User: What chemical problem does this site pose for a nanobody?

Reply: The target, an HTH gntR-type domain-containing protein from Actinomycetes, offers small hydrophobic side chains on its helices, bordered by both acidic and basic groups. A binder has to cover the nonpolar surface while accommodating that mixed rim. All structures and binding effects here are predictions from modelled interfaces, not measurements.

User: These are the sequences, each numbered sequentially rather than by an antibody scheme.

Target: MTTSLLAHLTVDPASDRPPFEQVRLRIVELIADGTLLTGERLPTVRALAAHLDLAPNTVAKTYRELEAAGVIETRGRSGSFVKAGRHDAQDAGFAAASTYVGTARELGLDDDTIVSMVQRALRAT

Starting nanobody: QVQLVESGGGLVQAGGSLRLSCGASGTRIRYFTMGWYRQASGKQRELVASIDSGGSTNYADSVKGRFTISRDNAKNTVYLQMNSLKPEDTAVYYCKAEKRIGIYSLRYWGQGTQVTVSS

The predicted pose of the binder on its target:
Amino acid sequence: MTTSLLAHLTVDPASDRPPFEQVRLRIVELIADGTLLTGERLPTVRALAAHLDLAPNTVAKTYRELEAAGVIETRGRSGSFVKAGRHDAQDAGFAAASTYVGTARELGLDDDTIVSMVQRALRAT
Amino acid sequence: QVQLVESGGGLVQAGGSLRLSCGASGTRIRYFTMGWYRQASGKQRELVASIDSGGSTNYADSVKGRFTISRDNAKNTVYLQMNSLKPEDTAVYYCKAEKRIGIYSLRYWGQGTQVTVSS
Repeated sequence: MTTSLLAHLTVDPASDRPPFEQVRLRIVELIADGTLLTGERLPTVRALAAHLDLAPNTVAKTYRELEAAGVIETRGRSGSFVKAGRHDAQDAGFAAASTYVGTARELGLDDDTIVSMVQRALRAT
Repeated sequence: QVQLVESGGGLVQAGGSLRLSCGASGTRIRYFTMGWYRQASGKQRELVASIDSGGSTNYADSVKGRFTISRDNAKNTVYLQMNSLKPEDTAVYYCKAEKRIGIYSLRYWGQGTQVTVSS
């Protein structure tokens, strides 16, 4: 869900804090308040750098520091994912929903059907 | 930008009650440990009460039985009900939010609200 981060992240060029620290802090804050959930995919380095108008190496530095701190994990070409989130019902629910969406897409269901299937399931239980 | 804003302080007679509120913006406090701290003139800031995300509370011995911390996650607000107030409760009361993510500790403080208890 890269849209959540992009919608919530800017850099203040007037700040005394370097851009990579601003990005690092904001990602940690979004994880802390539940906007970014455990297992959620981060944007690619290039996509985030383009959004923020920063050099890709600056964003890459941020991701390396977050990984070293145990906040995210990189899965090679699959990208980077939130690792250190809250261990609560919301994170578990998102994990279950992500599994369902993946399965439904493999079966060829479109987005509207994916949503209506959940609504039908709620009524049956 | 995360902000915590305290309210509800004021002047009250000994034996009276006040209810402090701490409203948060720029974040959702649901997953944070929230606390009330106080600082009397010339003294160190001290913990008064805390409440974790699961609702478990802790209190300073000096306020047990008189103060109650609570949270309303839907309103993004934490409260301190202060009963049986004493002159020694006079202080600036601060709201704190904290959460650990990996090795990082996020901590936010409000600007404080004055509570004055007259004898």

Each round mutates the parent, the best design so far. What does I103→A in the binder's CDR3 do?

Reply: Predicted binding is stronger, and this design becomes the parent. Like isoleucine, alanine rests against target A69 and shares a backbone-to-backbone hydrogen bond with it. The contacts don't explain the gain, though they suggest the extra bulk is unnecessary.

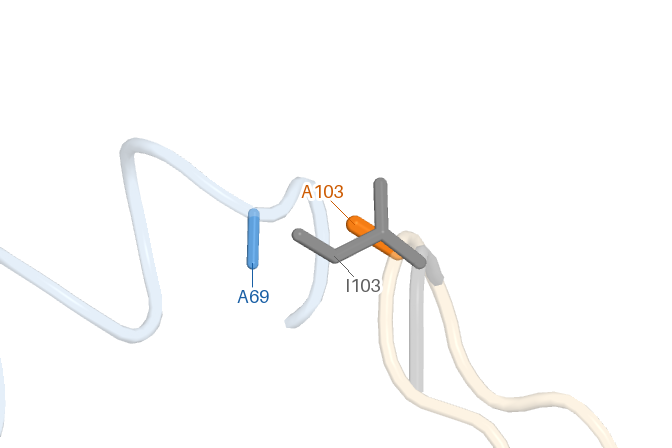
Binder I103→A beside target A69, with the old side chain gray, the new one orange and target residues blue. Each close-up shows one of several predicted models, with close polar atoms joined by dashes; the text counts only contacts that most of the models share.

User: What about R28→N in CDR1?

Reply: Predicted binding is essentially unchanged, so the parent stays. Arginine hydrogen-bonds to target T35 and the backbone of D33, whereas asparagine simply lies against D33. Those bonds at the rim appear dispensable.

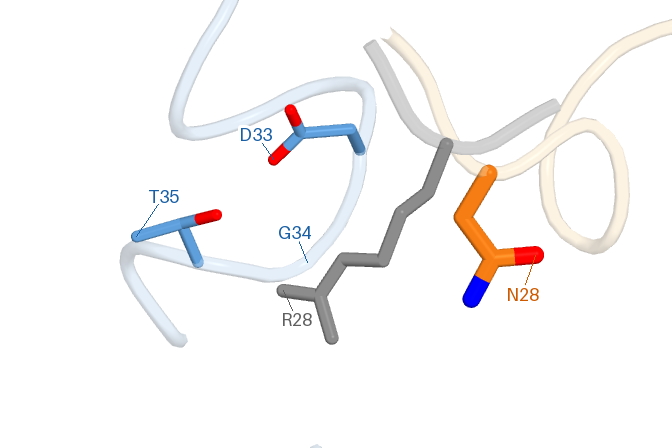
Binder R28→N with target D33, G34 and T35.

User: And F32→W, also in CDR1?

Reply: It is expected to reduce affinity. Phenylalanine sits against target A32 and D33, but tryptophan keeps only A32, and the neighboring binder Y31 loses touch with target G34. The larger ring may disturb how the loop sits.

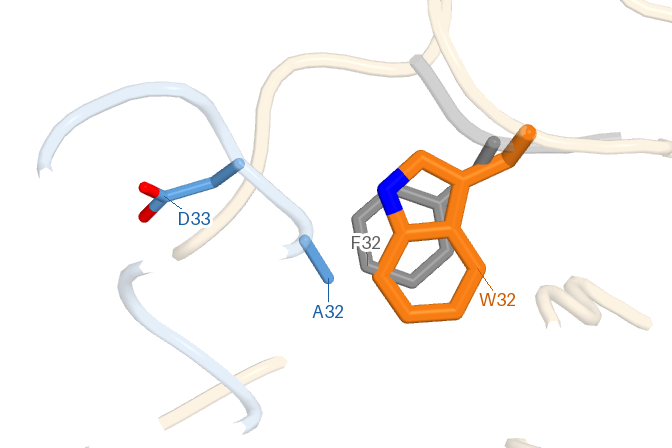
Binder F32→W with target A32 and D33.

User: How do R28→S and CDR3's G102→T fare together?

Reply: The pair comes out behind in the prediction. Serine gives up arginine's hydrogen bonds and only grazes target D33. Glycine lightly brushes target A69, G70, V71 and A84, while threonine bonds to the A69 backbone, and binder A103 loses its own bond and packing there. That exchange may be costly, but neither mutation is isolated.

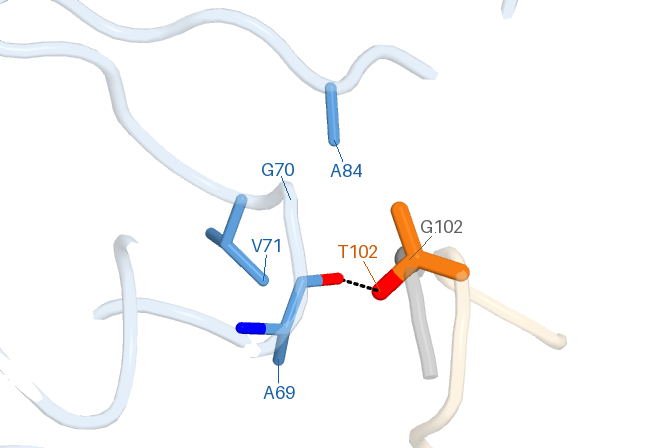
Binder G102→T with target A69, G70, V71 and A84.

User: What happens with L106→H in CDR3?

Reply: Predicted binding is weaker. Histidine keeps leucine's contacts with target V28 and E29 and adds A32, while binder K99 gains a salt bridge to target D88. The additions don't pay off, perhaps because a flat ring fits over V28 less well than a branched aliphatic side chain.

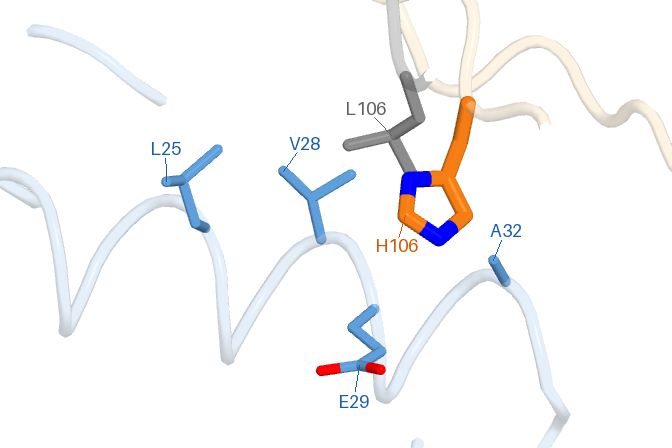
Binder L106→H with target L25, V28, E29 and A32.

User: And Y108→S, further along CDR3?

Reply: This design is less likely to bind, by the model. Tyrosine hydrogen-bonds to target E29, and serine makes no lasting contact. Serine has a hydroxyl too, but probably lacks the reach. A new bond from the backbone of binder Q1 to E29 does not make up the difference.

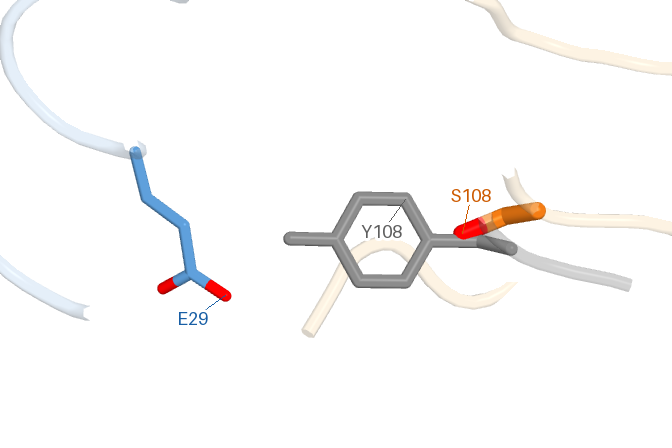
Binder Y108→S with target E29.

User: What does Y104→I in CDR3 do?

Reply: It comes out about level in the prediction, and the parent is kept. Tyrosine lies across target R24, V28, A69 and V71, and isoleucine retains all but R24. Covering the nonpolar residues seems to matter more than having an aromatic ring.

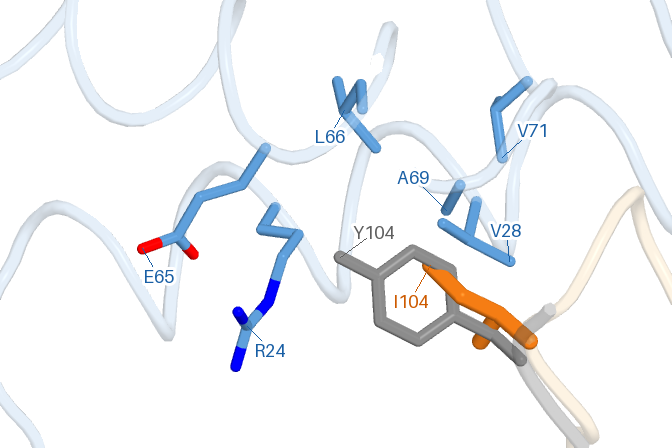
Binder Y104→I with target R24, V28, E65, L66, A69 and V71.

User: How about K99→T in CDR3?

Reply: It is expected to enhance affinity, and it joins A103 in the new parent. Lysine presses against target A32 and R86, bringing its positive charge close to the arginine's. Neutral threonine hydrogen-bonds to R86 instead, and binder I101 now touches R86 too. Replacing repulsion with a polar partner plausibly explains the gain. The clash also disappears in earlier rounds without a net benefit, so the new bond may matter.

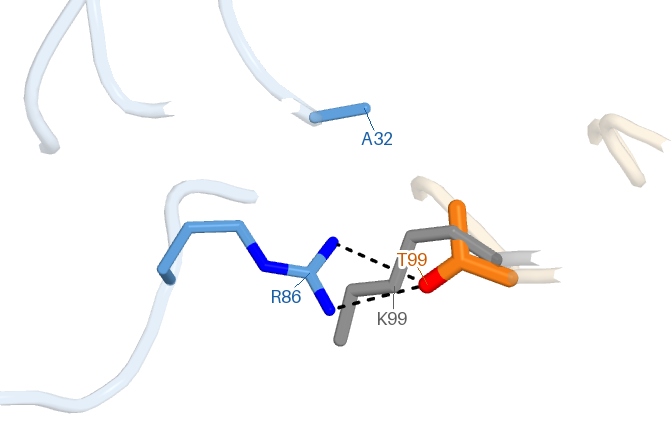
Binder K99→T with target A32 and R86.

User: And R107→V, in the same loop?

Reply: Predicted binding stays about the same, as does the parent. Neither side chain holds a contact with the target, which probably explains why removing this charge matters so little.

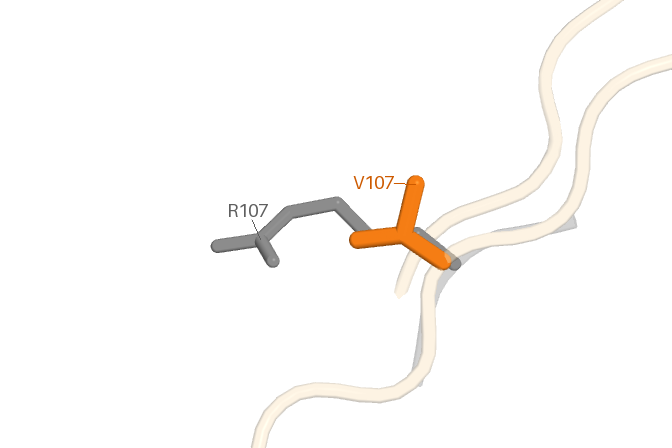
Binder R107→V, with no target residue close enough to be drawn.

User: What about I101→L in CDR3?

Reply: Predicted binding is reduced. Isoleucine nestles among target V28, I31, A32, V71 and R86. Leucine gains A84 but lets go of V71 and R86, and binder F32 loses target A32. Since these side chains are isomers, shape is the likely cause: branching next to the backbone may suit this patch better.

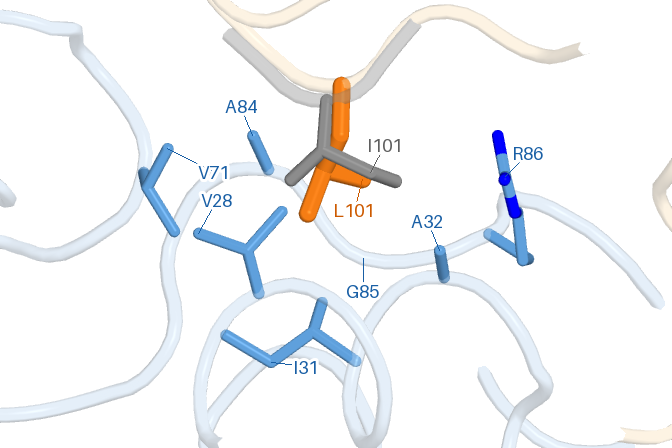
Binder I101→L with target V28, I31, A32, V71, A84, G85 and R86.

User: How does G102→F with Y108→L fare?

Reply: Predicted binding is far weaker. Where glycine only skims the surface, phenylalanine spreads over target G70, V71, K83, G85 and R86. Leucine loses tyrosine's bond to target E29, and binder Y31 loses its packing on target R86 and its bond to D88. Crowding near R86 and the missing hydroxyl could both contribute, and their shares can't be separated.

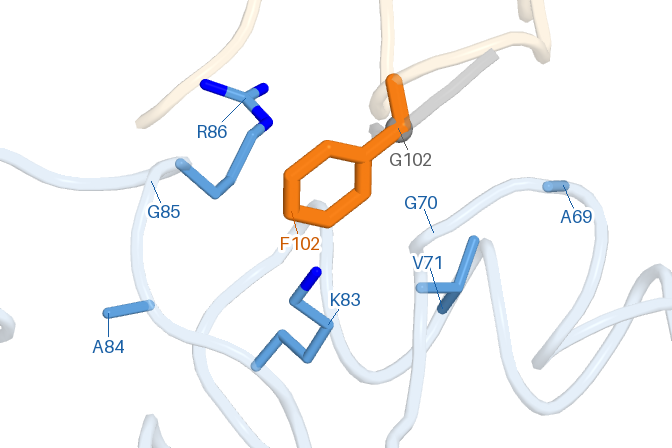
Binder G102→F with target A69, G70, V71, K83, A84, G85 and R86.

User: What do R100→Y and A103→P do together in CDR3?

Reply: They are expected to reduce affinity. Arginine has only a glancing contact with target R86, while tyrosine bonds to it through the backbone. Proline still touches target A69, but alanine's backbone bond is gone. Proline has no amide hydrogen to donate, which makes it a plausible cause, though it is not tried alone.

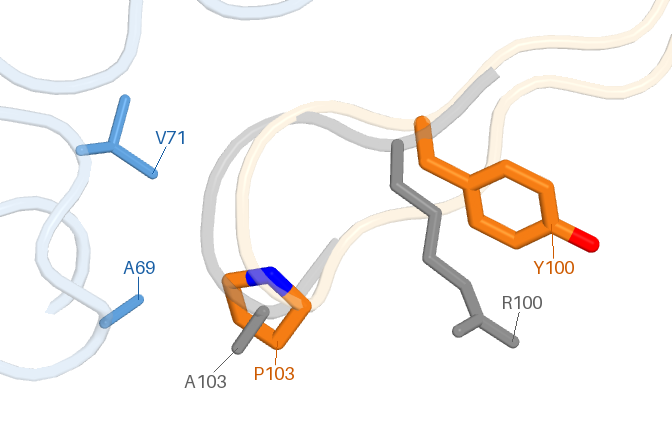
Binder A103→P and R100→Y, with target A69 and V71.

User: And Y104→S?

Reply: It falls behind the parent in the prediction. Serine keeps only target V28, giving up R24, A69 and V71. Since isoleucine is tolerated here, the position seems to need enough hydrophobic bulk to span the patch.

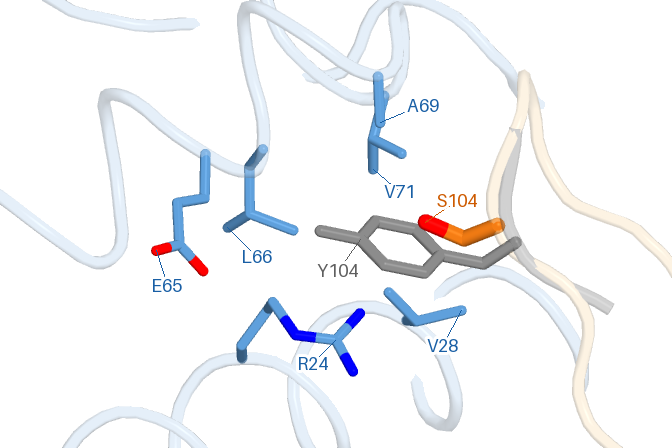
Binder Y104→S with target R24, V28, E65, L66, A69 and V71.

User: What about Y104→I combined with L106→F?

Reply: The combination is less likely to bind, by the model. Isoleucine touches target R24, V28 and A69 but loses V71. Phenylalanine adds target L25 and A32 to leucine's V28 and E29. Y104→I alone is neutral on an earlier parent, so suspicion falls on the ring at 106, in keeping with histidine's result, though the two mutations may interact.

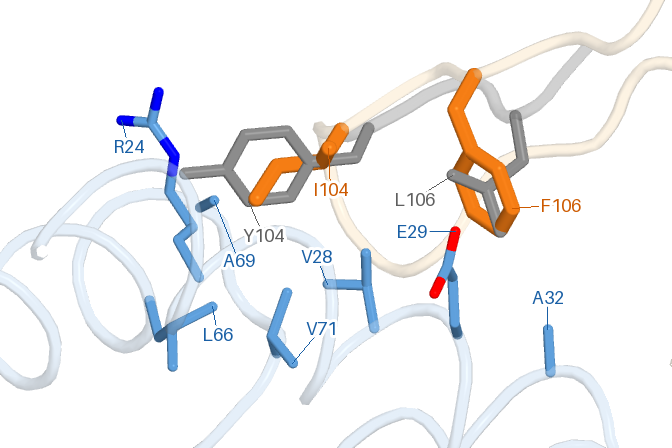
Binder Y104→I and L106→F with target R24, V28, E29, A32, L66, A69 and V71.

User: What does G102→P do?

Reply: Predicted binding is weaker. Proline settles against target A84, in place of glycine's light touch across A69, G70, V71 and A84. Binder I101 loses target V71, and binder F32 loses target A32. Every design that replaces this glycine does worse, suggesting that the loop needs its small size or backbone freedom.

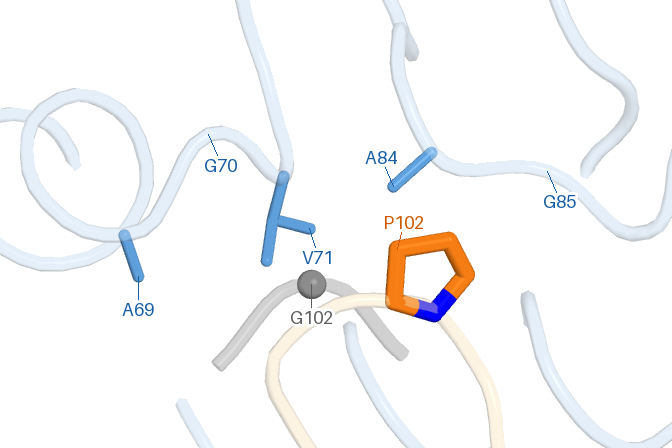
Binder G102→P with target A69, G70, V71, A84 and G85.

User: And R28→N together with I101→V?

Reply: Predicted binding is improved, and both mutations are carried forward. Asparagine still touches target D33, without arginine's bond to its backbone. Valine keeps target V28, I31, A32 and V71, dropping R86. It branches next to the backbone like isoleucine and, unlike leucine, holds on to V71. R28→N alone is neutral on an earlier parent, which points toward valine, but I101→V is not isolated and the contacts show no obvious gain.

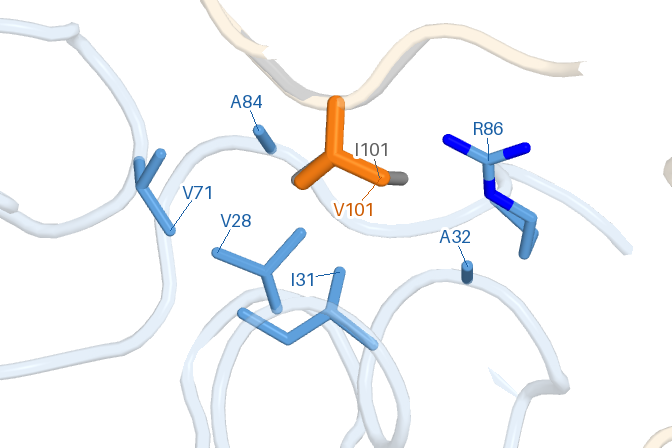
Binder I101→V with target V28, I31, A32, V71, A84 and R86.

User: Which design is best overall?

Reply: The one carrying R28→N, K99→T, V at 101 and A at 103. Its predicted binding is far stronger than the starting nanobody's, with moderate confidence in the modelled interface.

Final nanobody: QVQLVESGGGLVQAGGSLRLSCGASGTNIRYFTMGWYRQASGKQRELVASIDSGGSTNYADSVKGRFTISRDNAKNTVYLQMNSLKPEDTAVYYCKAETRVGAYSLRYWGQGTQVTVSS

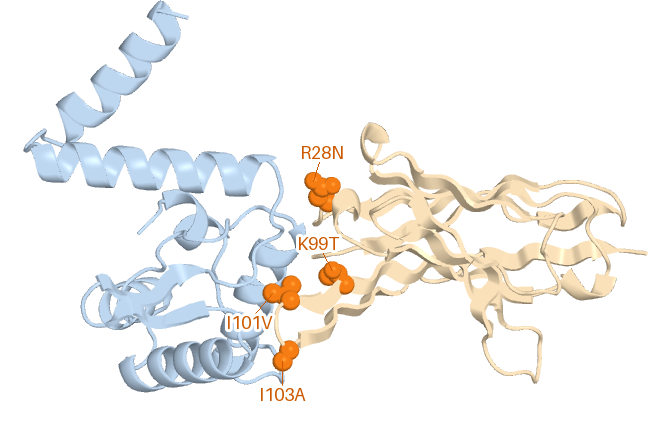
The whole final complex, with the target pale blue, the binder pale orange and side chains that differ from the start as orange spheres.

User: So what does this target want from a binder?

Reply: The predictions favor a closely fitted CDR3 over the nonpolar patch of target V28, I31, A32, A69 and V71. On the binder, that means a compact, beta-branched residue such as valine at 101, glycine at 102, and a small residue at 103 whose backbone can bond to target A69. Position 104 needs hydrophobic bulk, from tyrosine or isoleucine, and 106 does best with leucine.

At the rim, they favor neutral, polar threonine at binder 99 facing target R86, and tyrosine at 108 reaching target E29. In CDR1, phenylalanine at 32 covers target A32, and Y31, never varied, lies against target D33, R86 and D88. Binder 28 accepts asparagine, and 107 appears tolerant.

The things to avoid on the binder are lysine at 99, leucine at 101, serine at 104, a larger ring at 32, losing the glycine at 102 or the tyrosine at 108, and probably proline at 103 or rings at 106. Here the predictions reward fit and compatible charge more than added bulk.